# Tuning a nanobody against a Planctomycetota flagellar protein

The starting design is a 122-residue nanobody that lays its CDR3 loop along a strand of its target, a flagellar protein from Planctomycetota. All structures and binding changes here come from computation, with nothing measured in the lab.

Target sequence, possibly a single domain: MIKLTRLGGEPFVLNAELIRYVEANPDTFITLTNGDRIVVQEKTDVVVDRVIEYHQRKNLLPPGFARPDTGEK

Starting nanobody: QVQLQESGGGLVQAGGSLRLSCAVSGSSVTDIYTGWYRQAPGKQREFVASINSRGELDYRDSVKGRFTISRDNAKNTVYLQMNSLKPEDTAVYYCNAVERSPDSPYNDYQYWGQGTQVTVSS

This is the structural model for those sequences.
Amino acid sequence: MIKLTRLGGEPFVLNAELIRYVEANPDTFITLTNGDRIVVQEKTDVVVDRVIEYHQRKNLLPPGFARPDTGEK
Amino acid sequence: QVQLQESGGGLVQAGGSLRLSCAVSGSSVTDIYTGWYRQAPGKQREFVASINSRGELDYRDSVKGRFTISRDNAKNTVYLQMNSLKPEDTAVYYCNAVERSPDSPYNDYQYWGQGTQVTVSS
């Protein structure tokens, strides 16, 4: 889950795994896997950084997750 | 369904002022995000100023203190007061609106006006 802000300033939380692609035109559009589009205040680089951070935190979760022994970070 | 009509552009000398208007139909300005964007020849369209449904304002750094966005809810119109104009402010100015889809709160519709030319001569 990543925290984002709608173009009008309303905060929301998005499941990062639902993102199909992120583009600027000129505002940032997030296209979801179901085809819906959300316009957000965050720049594309910020969205990418938050997705990276989400995956990094996900890889650091407590025991109970299957983690590869070669786990890359 | 939302329609936007800009007006108020023109030719003005550096240091002058203009007021742009964006008449909105098909939705209330109190229910949507409305913004001003501009595009100079050979450049990408860029953000200038915005007002959200709650009346909160935002500005591009280069126009802060010179431009003021406001709205008139009774006329359903958004304004951009442009003071201390510079030649680099020369562009076509576009009104933009973003409205949530009635079918899904996470699907946005974006609308653009046709634009109004602002030319600032030195």
């Amino acid at each position: 889950m990543i925290k984002l802000t709608r173009l009008g300033g309303e905060p929301f939380v998005l499941n990062a795994e639902l993102i199909r692609y992120v583009e600027a035109n000129p505002d940032t559009f997030i296209t979801l896997t179901n085809g819906d589009r959300i316009v957000v205040q965050e720049k594309t680089d910020v969205v990418v950084d938050r997705v990276i951070e989400y995956h990094q935190r996900k890889n650091l979760l407590p025991p109970g997750f299957a983690r590869p022994d070669t786990g890359e970070k | 369904q939302v329609q936007l009509q800009e007006s108020g552009g023109g030719l003005v000398q550096a240091g002058g002022s203009l007021r742009l208007s964006c008449a909105v139909s098909g939705s209330s300005v109190t229910d949507i995000y409305t913004g001003w964007y501009r595009q100079a020849p050979g450049k990408q369209r860029e953000f200038v100023a915005s007002i959200n449904s709650r009346g909160e304002l935002d500005y591009r750094d280069s126009v802060k203190g010179r431009f003021t966005i406001s709205r008139d809810n009774a006329k359903n119109t958004v304004y951009l007061q442009m003071n201390s104009l510079k030649p680099e402010d020369t562009a076509v100015y576009y009104c933009n609106a973003v409205e949530r889809s009635p079918d899904s709160p996470y699907n946005d519709y974006q609308y653009w006006g046709q634009g109004t030319q602002v030319t600032v001569s030195s």

Residues are numbered sequentially along each chain, without an antibody numbering scheme. The nanobody's CDR3 follows target residues Asp36 to Val39 and also reaches Arg6, Glu10 and Phe29. Its Tyr33 (CDR1), Asn52 (CDR2) and Val98 (CDR3) meet the target's Leu7–Gly8 loop, while framework residues Tyr37 and Trp112 sit at the Pro26–Asp27 loop. Each candidate makes one substitution in the best design so far and is compared with that design.

Candidate 1. Tyr106 to Trp, in CDR3, is computed to be favorable. The tyrosine rests on the target's Ile38 alone, whereas tryptophan also reaches Arg6 and Phe12. Its broader ring probably covers this largely nonpolar patch more fully. Elsewhere, the nanobody's Arg54 gains a hydrogen bond to the target's Gly8 backbone, and its Tyr33 loses touch with Gly8. Trp106 is carried forward.

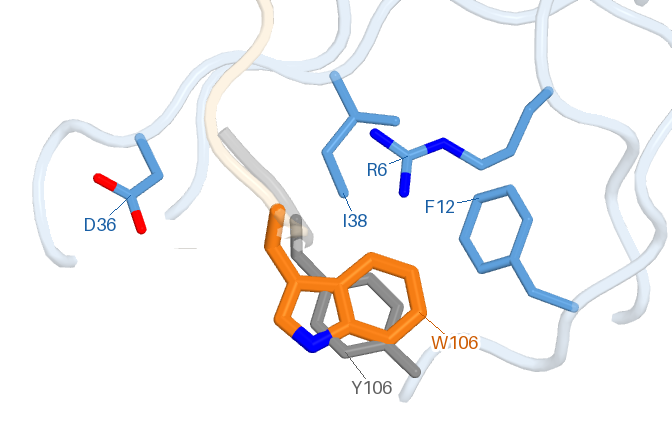
Tyr106 to Trp beside target Arg6, Phe12, Asp36 and Ile38, with the old side chain in gray, the new one in orange and target residues in blue. Here and below, any dashes link polar atoms that lie close in one sampled model; the text goes by what most predictions agree on, which may be fewer bonds.

Candidate 2. Next door, Pro105 to Tyr is computed to be unfavorable. The proline's backbone hydrogen bonds to the target's Arg6, and with tyrosine the complex cannot be placed reliably. Proline restricts backbone shape, so it may hold the loop ready for that bond.

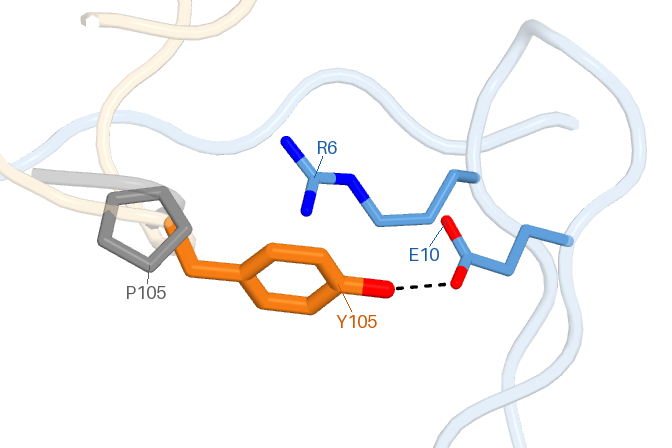
Pro105 to Tyr, with target Arg6 and Glu10.

Candidate 3. Pro105 to Glu is also computed to be unfavorable, and its pose is uncertain. An acid might seem a natural partner for the target's Arg6, but setbacks with both an aromatic and a charged residue suggest that proline's shape is what counts. Pro105 stays.

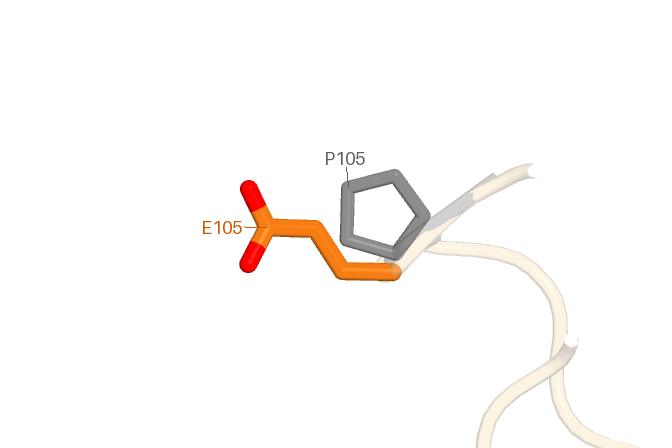
Pro105 to Glu, with no target residue near enough to draw.

Candidate 4. In CDR2, Asn52 to Phe is computed to be strongly unfavorable. Asparagine lies against the target's Gly8 and hydrogen bonds to its backbone. The variant has no dependable pose, but a phenyl ring cannot make that bond and may be too bulky for so close an approach.

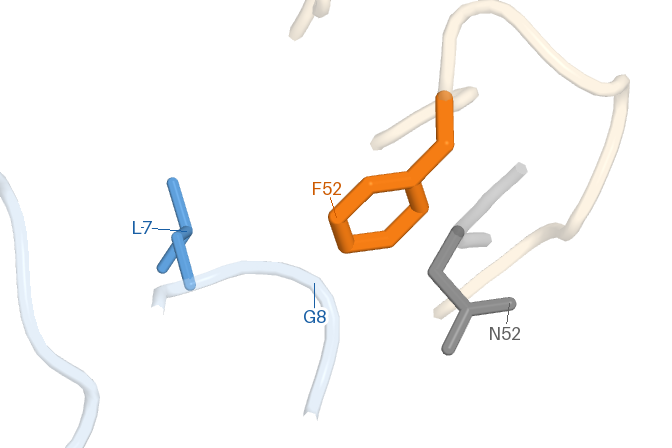
Asn52 to Phe, next to target Leu7 and Gly8.

Candidate 5. Asp108 to Asn, in CDR3, is computed to be strongly unfavorable. The aspartate forms a salt bridge with the target's Arg6, pairs backbone to backbone with Arg37, and both touches Val39 and hydrogen bonds to its backbone. Asparagine leaves the binding mode unresolved. Since it has nearly the same shape, the missing charge is the likely cause.

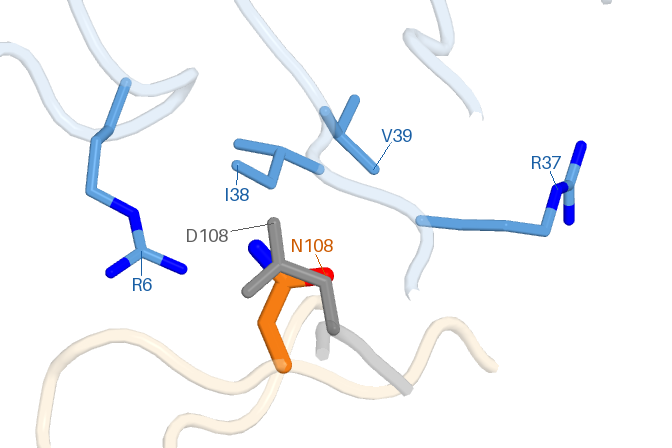
Asp108 to Asn, overlaid on the earlier design's pose, with target Arg6, Arg37, Ile38 and Val39.

Candidate 6. Tyr33 to Ser, in CDR1, is computed to be strongly unfavorable. The tyrosine leans on the target's Leu7, and no trustworthy pose emerges with serine. A small polar side chain presumably leaves that leucine uncovered.

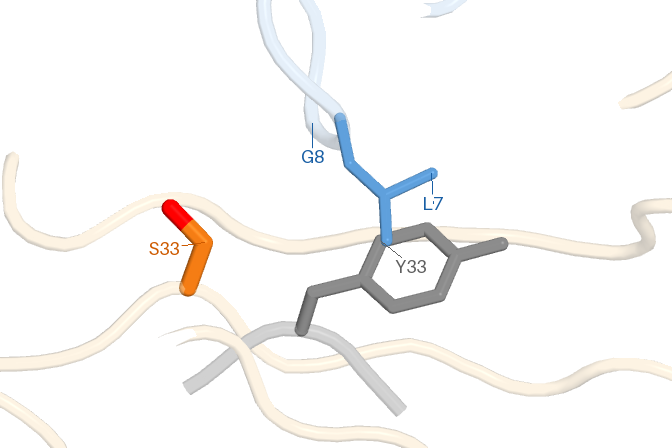
Tyr33 to Ser, near target Leu7 and Gly8.

Candidate 7. Back in CDR3, Asn107 to His is computed to be favorable. Like asparagine, histidine touches the target's Asp36 and hydrogen bonds to the Arg37 backbone, and here it also packs against Arg37. A compact polar ring seems to add surface while preserving the bond. Although the nanobody's Arg54 loses its bond to target Gly8, this becomes the best design so far.

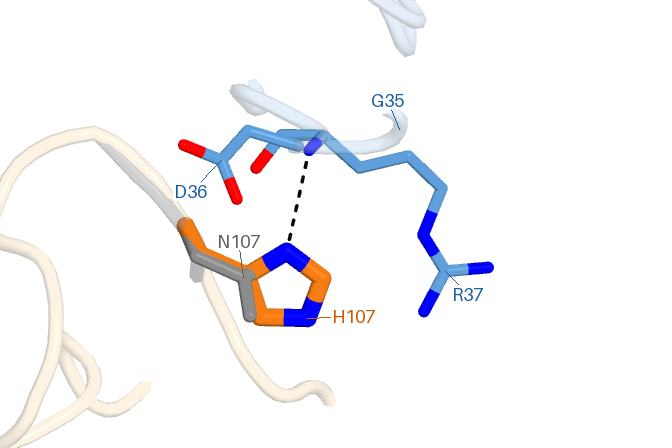
Asn107 to His, alongside target Gly35, Asp36 and Arg37.

Candidate 8. Tyr33 to Leu is computed to be strongly unfavorable, with no reliable placement of the nanobody. Leucine could in principle offer the target's Leu7 a nonpolar partner. Taken with the serine result, this suggests that the site needs tyrosine's reach or flat ring.

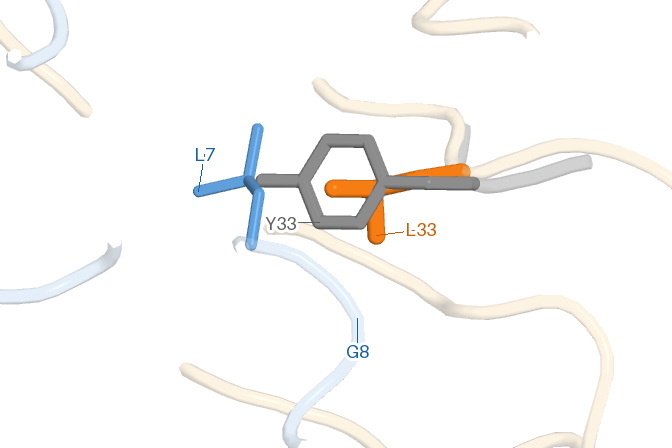
Tyr33 to Leu, near target Leu7 and Gly8.

Candidate 9. Asp108 to Ile is computed to be strongly unfavorable, and the pose is again in doubt. Isoleucine might suit the target's Val39, but its side chain can neither pair with Arg6 nor hydrogen bond to the Val39 backbone.

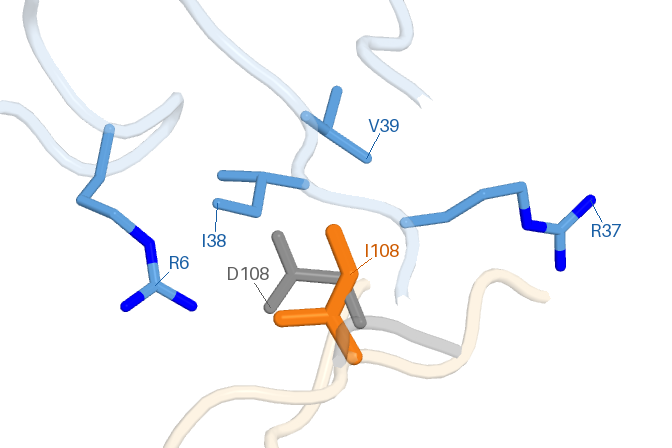
Asp108 to Ile, superimposed on the earlier pose, with target Arg6, Arg37, Ile38 and Val39.

Candidate 10. His107 to Tyr is computed to be strongly unfavorable. Histidine fits against the target's Asp36 and Arg37, while tyrosine yields no convincing complex. Its polar group sits much farther out, perhaps too far to reproduce the bond to the Arg37 backbone.

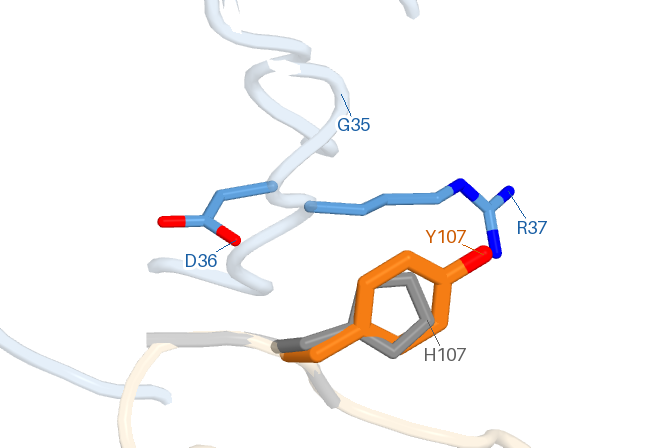
His107 to Tyr, alongside target Gly35, Asp36 and Arg37.

Candidate 11. Trp106 to Val is computed to be strongly unfavorable. Tryptophan spans the target's Arg6, Phe12 and Ile38. The valine variant's contacts cannot be read with confidence, but so short a side chain is unlikely to bridge that patch, however hydrophobic it is.

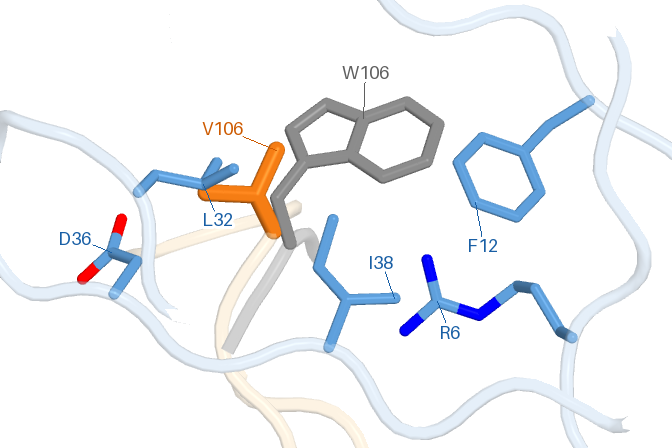
Trp106 to Val, with target Arg6, Phe12, Leu32, Asp36 and Ile38.

Candidate 12. Asp108 to Met is computed to be strongly unfavorable and gives no settled pose. Methionine is more flexible than isoleucine, yet it shares the apparent problem of every replacement here so far: it offers the target's Arg6 no negative charge.

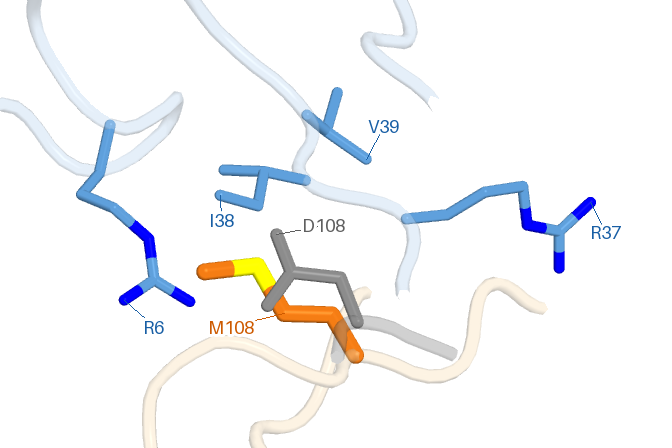
Asp108 to Met, placed on the earlier pose, with target Arg6, Arg37, Ile38 and Val39.

Candidate 13. His107 to Phe is computed to be unfavorable. Phenylalanine still packs against the target's Asp36 and Arg37, but the hydrogen bond to the Arg37 backbone disappears, as does one between the nanobody's Ser104 and target Asp36. Packing alone appears insufficient here. The contacts do not show why tyrosine fares worse still. His107 is retained.

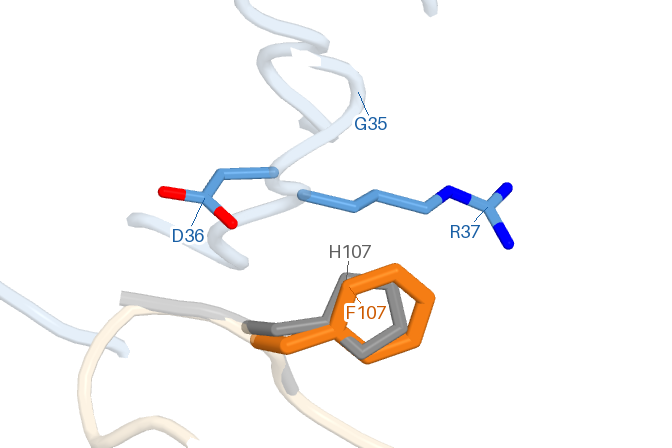
His107 to Phe, alongside target Gly35, Asp36 and Arg37.

Candidate 14. Asp108 to Gly is computed to be strongly unfavorable, leaving the docking uncertain. Glycine could still pair with the target's Arg37 through its backbone, but it removes the salt bridge to Arg6 and may loosen the loop. With no side chain to clash, it argues against crowding as the common problem at this position.

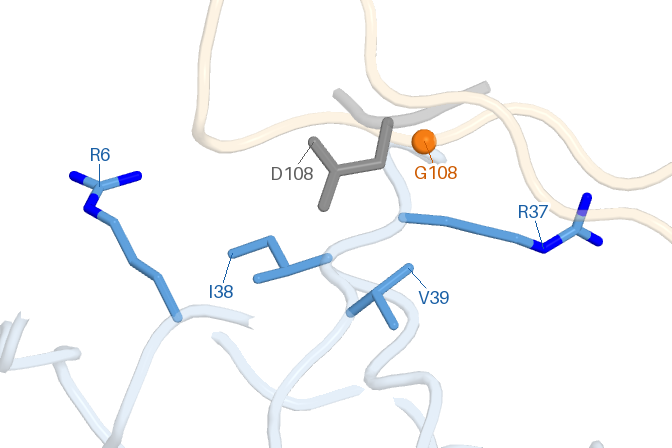
Asp108 to Gly, with target Arg6, Arg37, Ile38 and Val39.

Candidate 15. Near the end of CDR3, Gln110 to Tyr is computed to be strongly favorable. Glutamine touches only the target's Phe29. Tyrosine keeps that contact, extends to Pro26, Asp27 and Val39, and hydrogen bonds to Asp27. The site seems well matched to a ring that covers nonpolar surface and ends in a hydroxyl. The nanobody's Val98 loses contact with target Leu7, and Tyr110 is carried forward.

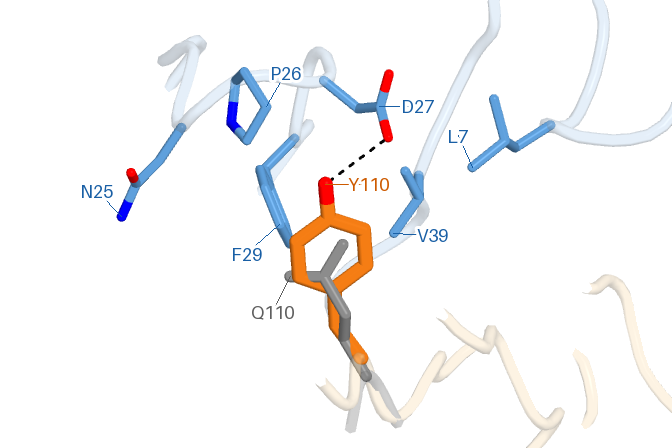
Gln110 to Tyr, among target Leu7, Asn25, Pro26, Asp27, Phe29 and Val39.

Candidate 16. Trp106 to Tyr, which restores the original residue, is computed to be unfavorable. Contact shrinks from the target's Arg6, Phe12 and Ile38 to Ile38 alone. This mirrors the first candidate and supports the larger ring even after the changes at positions 107 and 110.

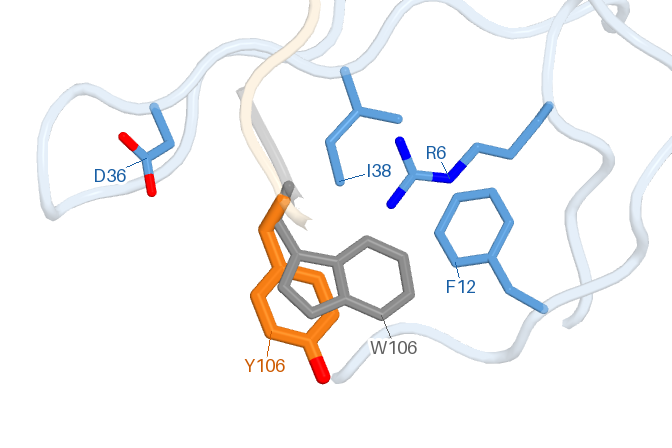
Trp106 to Tyr, beside target Arg6, Phe12, Asp36 and Ile38.

Candidate 17. Arg100 to Glu, in CDR3, is computed to be strongly unfavorable. The arginine packs against the target's Arg6 despite their like charges and forms a salt bridge with Glu10. Glutamate produces no credible pose. It might relieve the repulsion with Arg6, but it probably replaces the attraction to Glu10 with a new repulsion.

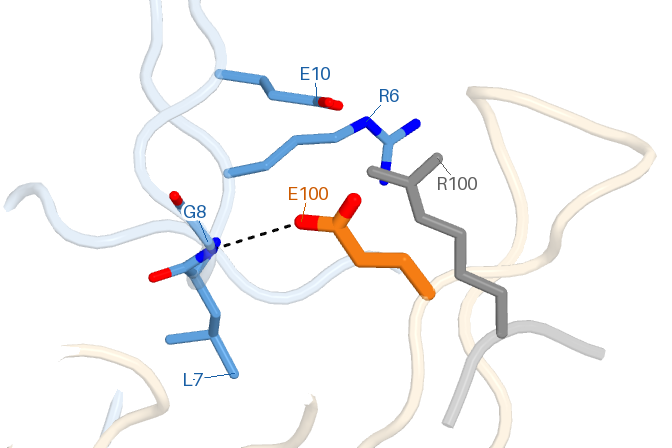
Arg100 to Glu, with target Arg6, Leu7, Gly8 and Glu10.

The best design overall is candidate 15, which combines Tyr106 to Trp, Asn107 to His and Gln110 to Tyr. It is predicted to bind far better than the starting design, with moderate confidence in the modelled interface.

Final nanobody: QVQLQESGGGLVQAGGSLRLSCAVSGSSVTDIYTGWYRQAPGKQREFVASINSRGELDYRDSVKGRFTISRDNAKNTVYLQMNSLKPEDTAVYYCNAVERSPDSPWHDYYYWGQGTQVTVSS

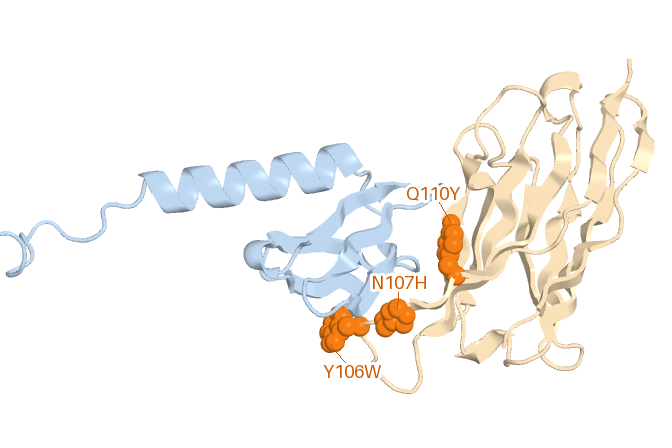
The final complex, with the target in pale blue, the nanobody in pale orange and side chains that differ from the start as orange spheres.

## What this target wants

The predictions favor a CDR3 anchored along the target's Arg37–Val39 strand, with Asp108 pairing with its backbone and forming a salt bridge to Arg6. Around that anchor, they favor a broad tryptophan at 106 over target Arg6, Phe12 and Ile38, and a compact hydrogen-bonding histidine at 107 for the Arg37 backbone. At 110 they favor a tyrosine that covers target Pro26, Phe29 and Val39 and bonds to Asp27.

They also favor keeping the nanobody's Pro105 in the loop, Arg100 opposite target Glu10, Tyr33 against Leu7 and Asn52 at the Gly8 backbone. Framework residues Tyr37 and Trp112 remain against the target's Pro26–Asp27 loop, though neither is varied here.

The changes to avoid, on these predictions, are a neutral residue at 108, an acid at 100, smaller side chains at 33 or 106, replacing Pro105, and rings that give up the hydrogen bonds at 52 or 107. Added bulk appears to help where it reaches more of the target while leaving the main polar contacts intact.